# Minibinder design against the TfoX N-terminal domain-containing protein

The target is the TfoX N-terminal domain-containing protein from a Chryseobacterium species.

Target sequence: MMYNETLVNRIREALINEKDVVEKKMFQGLSFMVDDKLCIGVRNDEILCRIDHEQAELELEKEYCRPMIHGQRIAKGYIFVSEDGYHRNKDFQYYIDLCLDYNKIVQKAKKK

Starting binder sequence: DEELRRELERIYERSYDEIEAVRDNRRKLRRLRRRLEREFRRFVRERPGEEAAEDLRDEFRVYLDFLDEQIDELFEELD

A model of the two together, with the target as the first chain:
């Protein structure tokens, strides 16, 4: 099990008013699907945030944020935030809000 | 359960190099996308009645959707 359960519980509480939240073990941790779209995840003590692409570039300037790497590519719009970036409740809620705001506008994968 | 999850993760991790090898070629990218989708379907179909494989069906979909997103970004770069 490769995720901090206390951090998972904080995310569960932050998402309590959201509809259609499903948890899946993914990306070497735990992922929260909101409206059938990947929204936020936990790996060890970091949160994985799926957010607006331009906002992600701004967040990556912060020392406690790093990109999600896929092979030799940065996965645009995906960042990991370490504990220094989220331990205070207002900072934690900031990243939750970024994820939820983007989740509302990201399109679901095409059905085939 | 844990062994099947590792198999899923290997397919996902192997895709890193496979996408890079064909990133400049639309036809090969489309072929790779179809092959990855077939691997997902085969994984579930060839293990009918295995609860662990069926329990991981949604995870397969999410990994495939993420990989499709990365491939779509490459299509945009080729345009």
């Amino acid at each position: 099990m490769m995720y901090n359960e206390t951090l998972v519980n904080r995310i569960r509480e932050a998402l309590i008013n959201e509809k259609d939240v499903v948890e899946k073990k993914m990306f070497q941790g735990l992922s929260f699907m909101v409206d059938d779209k990947l929204c936020i995840g936990v790996r060890n003590d970091e949160i994985l945030c799926r957010i607006d692409h331009e906002q992600a570039e701004l967040e990556l300037e912060k020392e406690y944020c790093r990109p999600m790497i896929h092979g030799q590519r940065i996965a645009k719009g995906y960042i990991f935030v370490s504990e220094d970036g989220y331990h205070r409740n207002k900072d934690f809620q900031y990243y939750i809000d970024l994820c939820l705001d983007y989740n509302k506008i990201v399109q679901k994968a095409k059905k085939k | 359960d844990e062994e099947l999850r590792r198999e899923l993760e290997r397919i996902y991790e192997r895709s890193y190099d496979e996408i890079e090898a064909v990133r400049d070629n639309r036809r090969k990218l489309r072929r790779l996308r179809r092959r990855l989708e077939r691997e997902f379907r085969r994984f579930v179909r060839e293990r009918p009645g295995e609860e662990a494989a069926e329990d991981l069906r949604d995870e397969f979909r999410v990994y495939l959707d993420f990989l499709d997103e990365q491939i779509d970004e490459l299509f945009e770069e080729l345009d």

Every structure and binding outcome described here is a computational prediction rather than a measurement.

## Leu74→Glu

Leu74, in helix 3 of the starting binder, rests against target Arg73. With glutamate there, predicted binding is essentially unchanged, and the starting design remains the current lead. Glu74 forms a salt bridge with that arginine, but the binder shifts and its Phe66 loses contact with target Phe27, Met68 and Tyr78. The gains and losses may cancel.

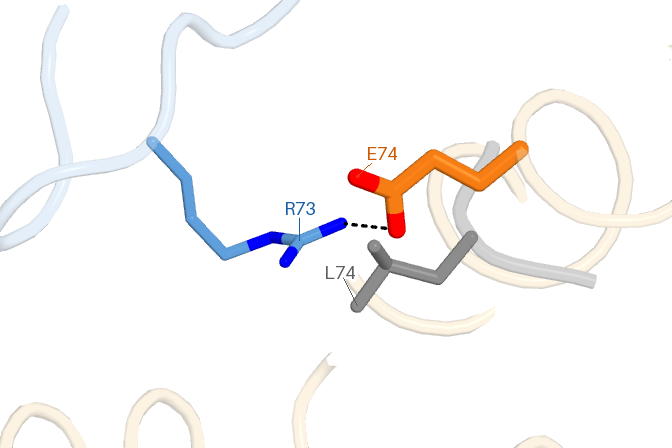
Leu74→Glu beside target Arg73, with the old side chain gray (overlaid on the new pose), the new one orange and the target blue. Each close-up shows one of several predicted models, with close polar atoms joined by dashes; some don't hold up in repeat predictions, and the text doesn't count them.

## Leu67→Asp and Glu69→His

In helix 3, binder Leu67 touches target His70, while Glu69 makes a salt bridge to target Arg50 and a hydrogen bond to target Tyr78. This candidate ranks far worse. No reliable complex emerges; losing either the nonpolar contact or the charge pair could be responsible.

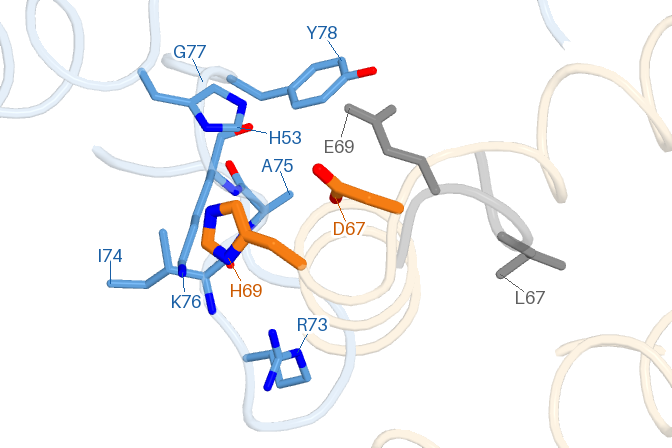
Leu67→Asp and Glu69→His, overlaid on the earlier pose near target His53, Lys76 and Tyr78.

## Tyr12→Phe and Glu73→Asp

Binder Tyr12, in helix 1, lies against target Phe27, and binder Glu73, in helix 3, pairs with target Arg73. Predicted binding improves, making this the current lead. Phe12 touches both target Phe27 and His70, while the shorter Asp73 only grazes target His53, Arg73 and Lys76. Dropping the hydroxyl may suit the aromatic patch, though neither swap is tested alone.

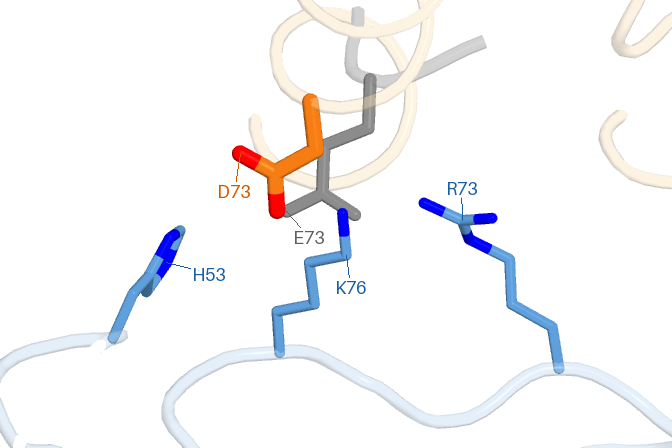
Glu73→Asp with target His53, Arg73 and Lys76.

## Tyr16→Thr and Leu74→Thr

Binder Tyr16, in helix 1, contacts target His70 and Arg73, and binder Leu74 meets the same arginine. The calculation strongly disfavors the two threonines. The binder's placement becomes uncertain, perhaps because these β-branched side chains fit poorly or weaken the helices.

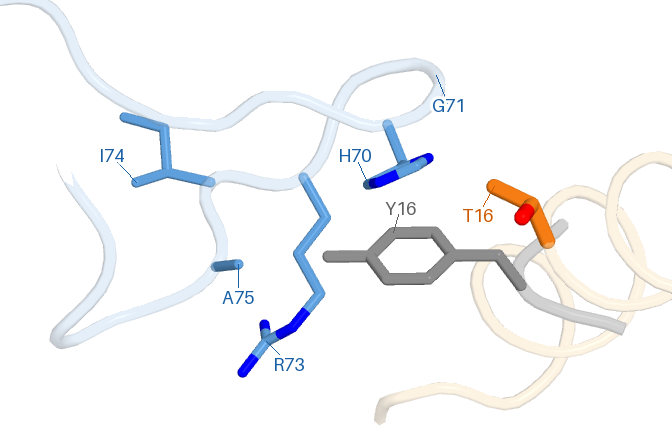
Tyr16→Thr, overlaid on the earlier pose near target His70, Gly71 and Arg73.

## Tyr16→His

Here only binder Tyr16 changes, putting a different ring beside target His70 and Arg73. Predicted binding is sharply reduced. Without a dependable pose, contacts cannot explain why, but an aromatic ring alone is apparently insufficient.

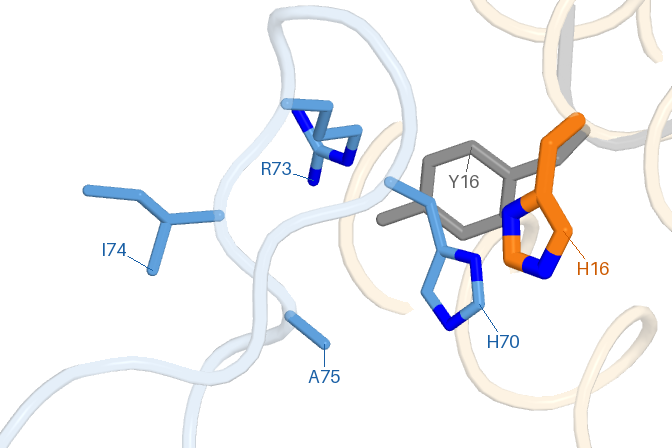
Tyr16→His, overlaid on the earlier pose near target His70 and Arg73.

## Glu69→Asn and Asp73→Leu

Binder Glu69 engages target Arg50 and Tyr78, whereas binder Asp73 just brushes the target. The pair of swaps is expected to hurt. The modelled arrangement is uncertain, but removing two negative charges beside a basic surface is a plausible cause.

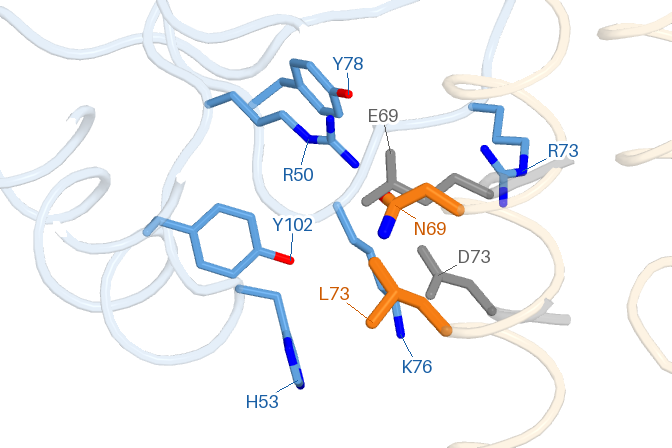
Glu69→Asn and Asp73→Leu with target Arg50, His53, Arg73 and Tyr78.

## Glu77→Arg

Near the end of helix 3, binder Glu77 forms salt bridges with target Arg73 and Lys76. Reversing its charge ranks far worse. No convincing pose results, probably because attraction to those two basic residues turns into repulsion.

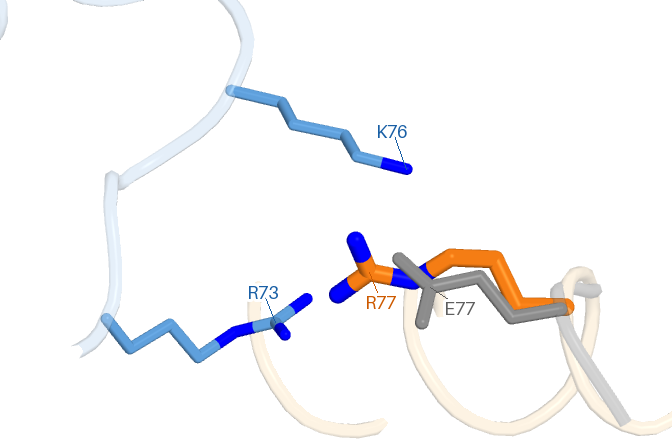
Glu77→Arg, overlaid on the earlier pose near target Arg73 and Lys76.

## Arg5→His and Leu74→Ala

Binder Arg5, in helix 1, hydrogen-bonds to the backbone of target Lys25, and binder Leu74 leans on target Arg73. Predicted binding is reduced. The complex is poorly defined; both replacements are shorter and may fail to reach their partners.

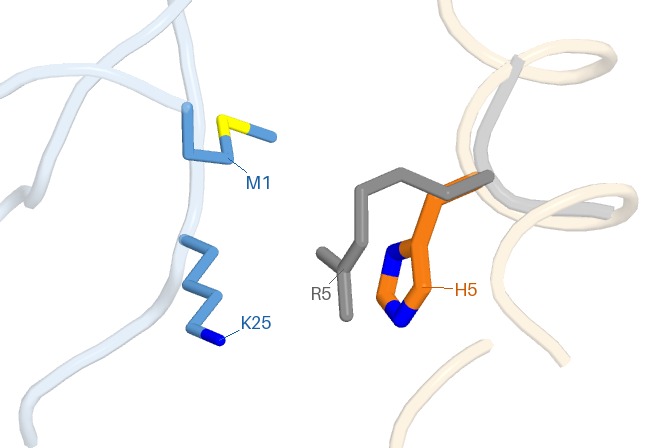
Arg5→His with target Met1 and Lys25.

## Tyr16→Asn

A small amide replaces the binder's Tyr16 ring, which lies against target His70 and Arg73. The calculation favors this swap, and it joins the current lead. Asn16 hydrogen-bonds to both residues, while binder Ile19 gains contact with target Arg73 and binder Glu20 with target Gln72. Given the threonine and histidine results, precise hydrogen-bond geometry probably matters more than simply being smaller or polar.

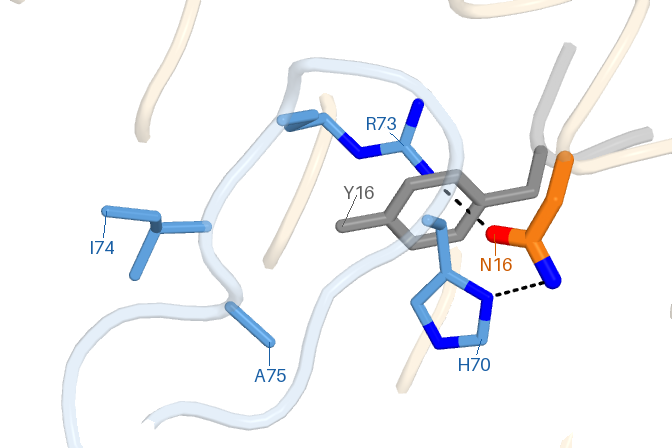
Tyr16→Asn with target His70, Arg73, Ile74 and Ala75.

## Arg5→Ser and Glu69→Gln

Binder Arg5 now touches target Met1 and Lys25, and binder Glu69 still holds target Arg50 and Tyr78. This candidate ranks far below the current lead. It cannot be placed with confidence. Glutamine keeps glutamate's shape without its charge, which points to the lost salt bridge, although shortening Arg5 may also contribute.

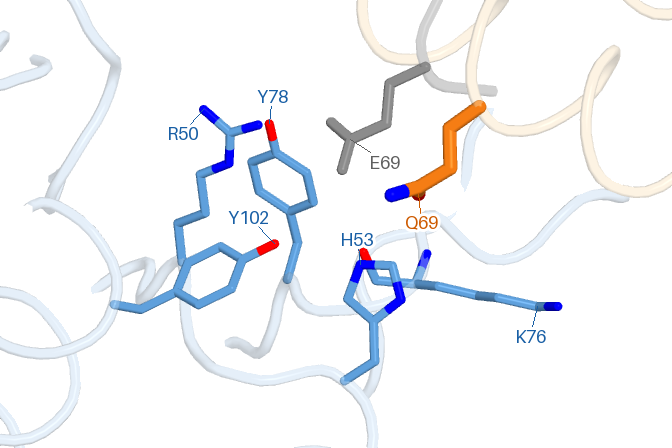
Glu69→Gln with target Arg50, His53 and Tyr78.

## Glu13→Ser and Gln70→Ile

Binder Glu13, in helix 1, hydrogen-bonds to target Gln28. Binder Gln70, in helix 3, hydrogen-bonds to target Arg73 and touches target Ala75. Together the swaps are expected to hurt badly. No trustworthy pose is found, possibly because serine is too short and isoleucine's side chain cannot form a hydrogen bond.

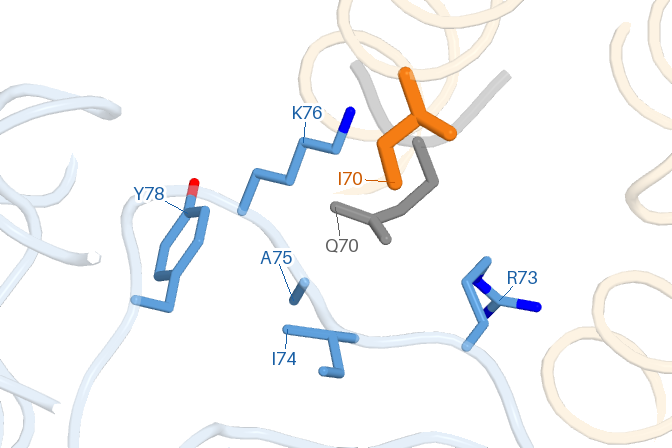
Gln70→Ile, overlaid on the earlier pose near target Arg73 and Ala75.

## Glu20→Asn and Glu37→Arg

Binder Glu20, in helix 1, bonds to the backbone of target Gln72 and pairs with target Arg73. Binder Glu37, in helix 2, has no consistent target contact. The candidate ranks better and becomes the current lead. Asn20 hydrogen-bonds to target Arg73 and the backbone of target His70, and binder Asp73 gains a hydrogen bond to target His53. An amide that both donates and accepts may suit this loop, though Arg37, still without a steady partner, could help indirectly.

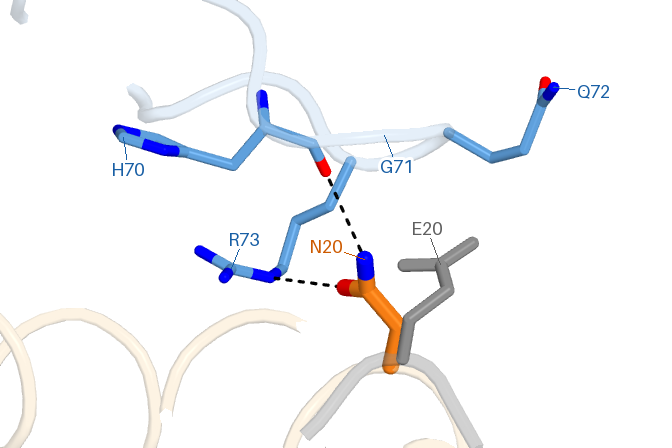
Glu20→Asn with target His70, Gly71, Gln72 and Arg73.

## Val62→Trp and Gln70→Glu

In helix 3, binder Val62 sits against target Met26 and Met33, and binder Gln70 meets target Arg73 and Ala75. Predicted binding falls steeply. In a shifted pose, Trp62 reaches target Phe27, Met68, His70, Ala75 and Tyr78, and binder Glu70 pairs with target Arg73. However, binder Phe12 leaves target Phe27, and binder Asn16 loses its hydrogen bond to target Arg73. The bulky ring may displace the binder by competing for the patch its Phe66 occupies.

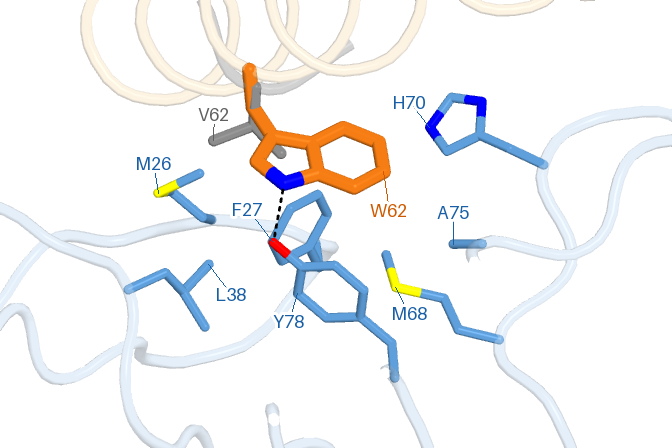
Val62→Trp with target Met26, Phe27, Met68, His70 and Tyr78, the old binder overlaid on the new pose.

## Ala52→Glu and Asp65→Glu

Also in helix 3, binder Ala52 makes no lasting target contact, and binder Asp65 skims target Ala109. These swaps are strongly disfavored by the calculation. Glu65 gains a salt bridge to target Arg50, but the binder moves, and its Phe12 loses target Phe27 and His70. The hydrogen bond from binder Asn16 to target Arg73 also breaks, so the two swaps together seem to cost helix 1 its fit.

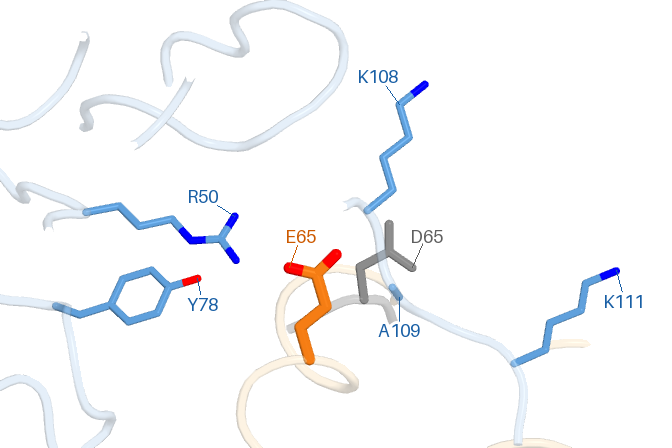
Asp65→Glu with target Arg50, Tyr78 and Ala109.

## Glu59→Ile and Val62→Asp

Binder Glu59, in helix 3, lies along target Lys24 and Met26, and binder Val62 touches target Met26 and Met33. Predicted binding stays about level, so the current lead is kept. Ile59 preserves its position's contacts. Asp62 pairs with target Lys24, but binder Asp58 loses that partner and target Asp36 lies close by, which may leave no net gain.

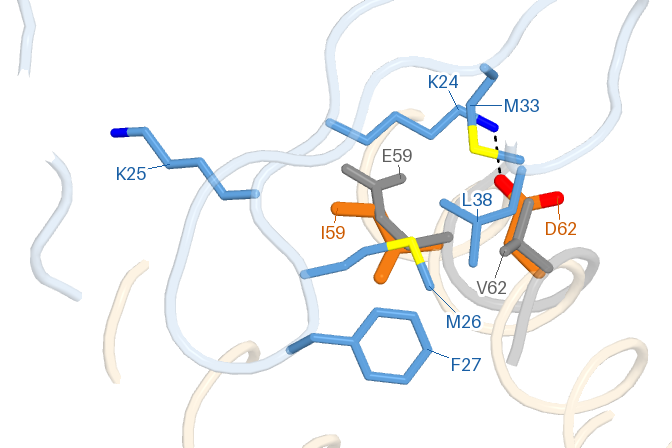
Glu59→Ile and Val62→Asp with target Lys24, Met26 and Met33.

## Val62→Asp

This candidate changes only binder Val62, beside target Met26 and Met33. It ranks worse. Asp62 again takes target Lys24 from binder Asp58, and now binder Glu59 also loses contact with that lysine. Ile59 therefore appears to compensate in the preceding candidate, perhaps by relieving a crowd of negative charges.

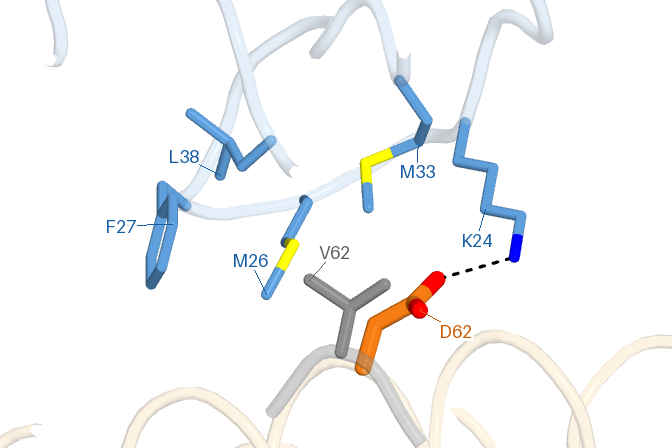
Val62→Asp with target Lys24, Met26 and Met33.

## Tyr12→Phe, Tyr16→Asn, Glu20→Asn, Glu37→Arg and Glu73→Asp together

The best design carries these five swaps. It ranks far better than the start, with a confidently predicted interface.

Final binder sequence: DEELRRELERIFERSNDEINAVRDNRRKLRRLRRRLRREFRRFVRERPGEEAAEDLRDEFRVYLDFLDEQIDDLFEELD

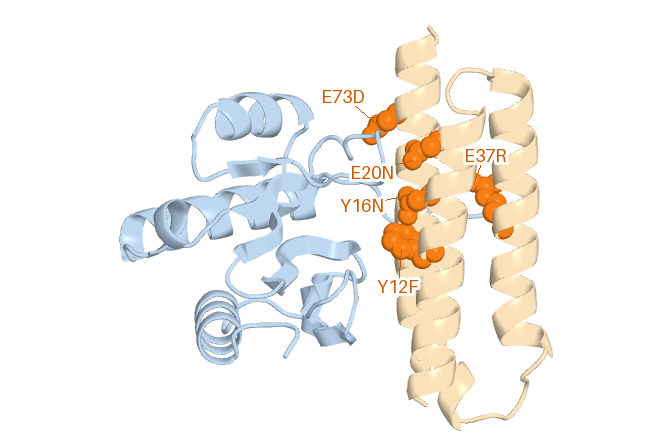
The whole final complex, with the target pale blue, the binder pale orange and the changed side chains as orange spheres.

## What this target wants from a binder

Along the target loop from His70 to Arg73, the predictions favor short amides at binder positions 16 and 20. Asn16 has the firmest support, as the only improvement made by a single swap.

They also favor nonpolar cover for the target surface around Met26, Phe27, Met33 and Met68, supplied by the binder's aromatic Phe12, Tyr63 and Phe66 and compact Val62. Tyr63 and Phe66 are never varied, so their importance is inferred from contacts alone.

Binder acids meet the target's basic residues: Asp58 pairs with target Lys24, Glu69 with target Arg50, and Glu77 with target Lys76. Every candidate replacing binder Glu69, or the hydrogen-bonding Arg5 or Gln70, ranks lower, though always with a second swap present.

The predictions argue against histidine at binder position 16, arginine at 77 and aspartate alone at 62. They also disfavor new contacts that come with helix 1 losing its hold on target Phe27 and its Asn16 hydrogen bond to target Arg73.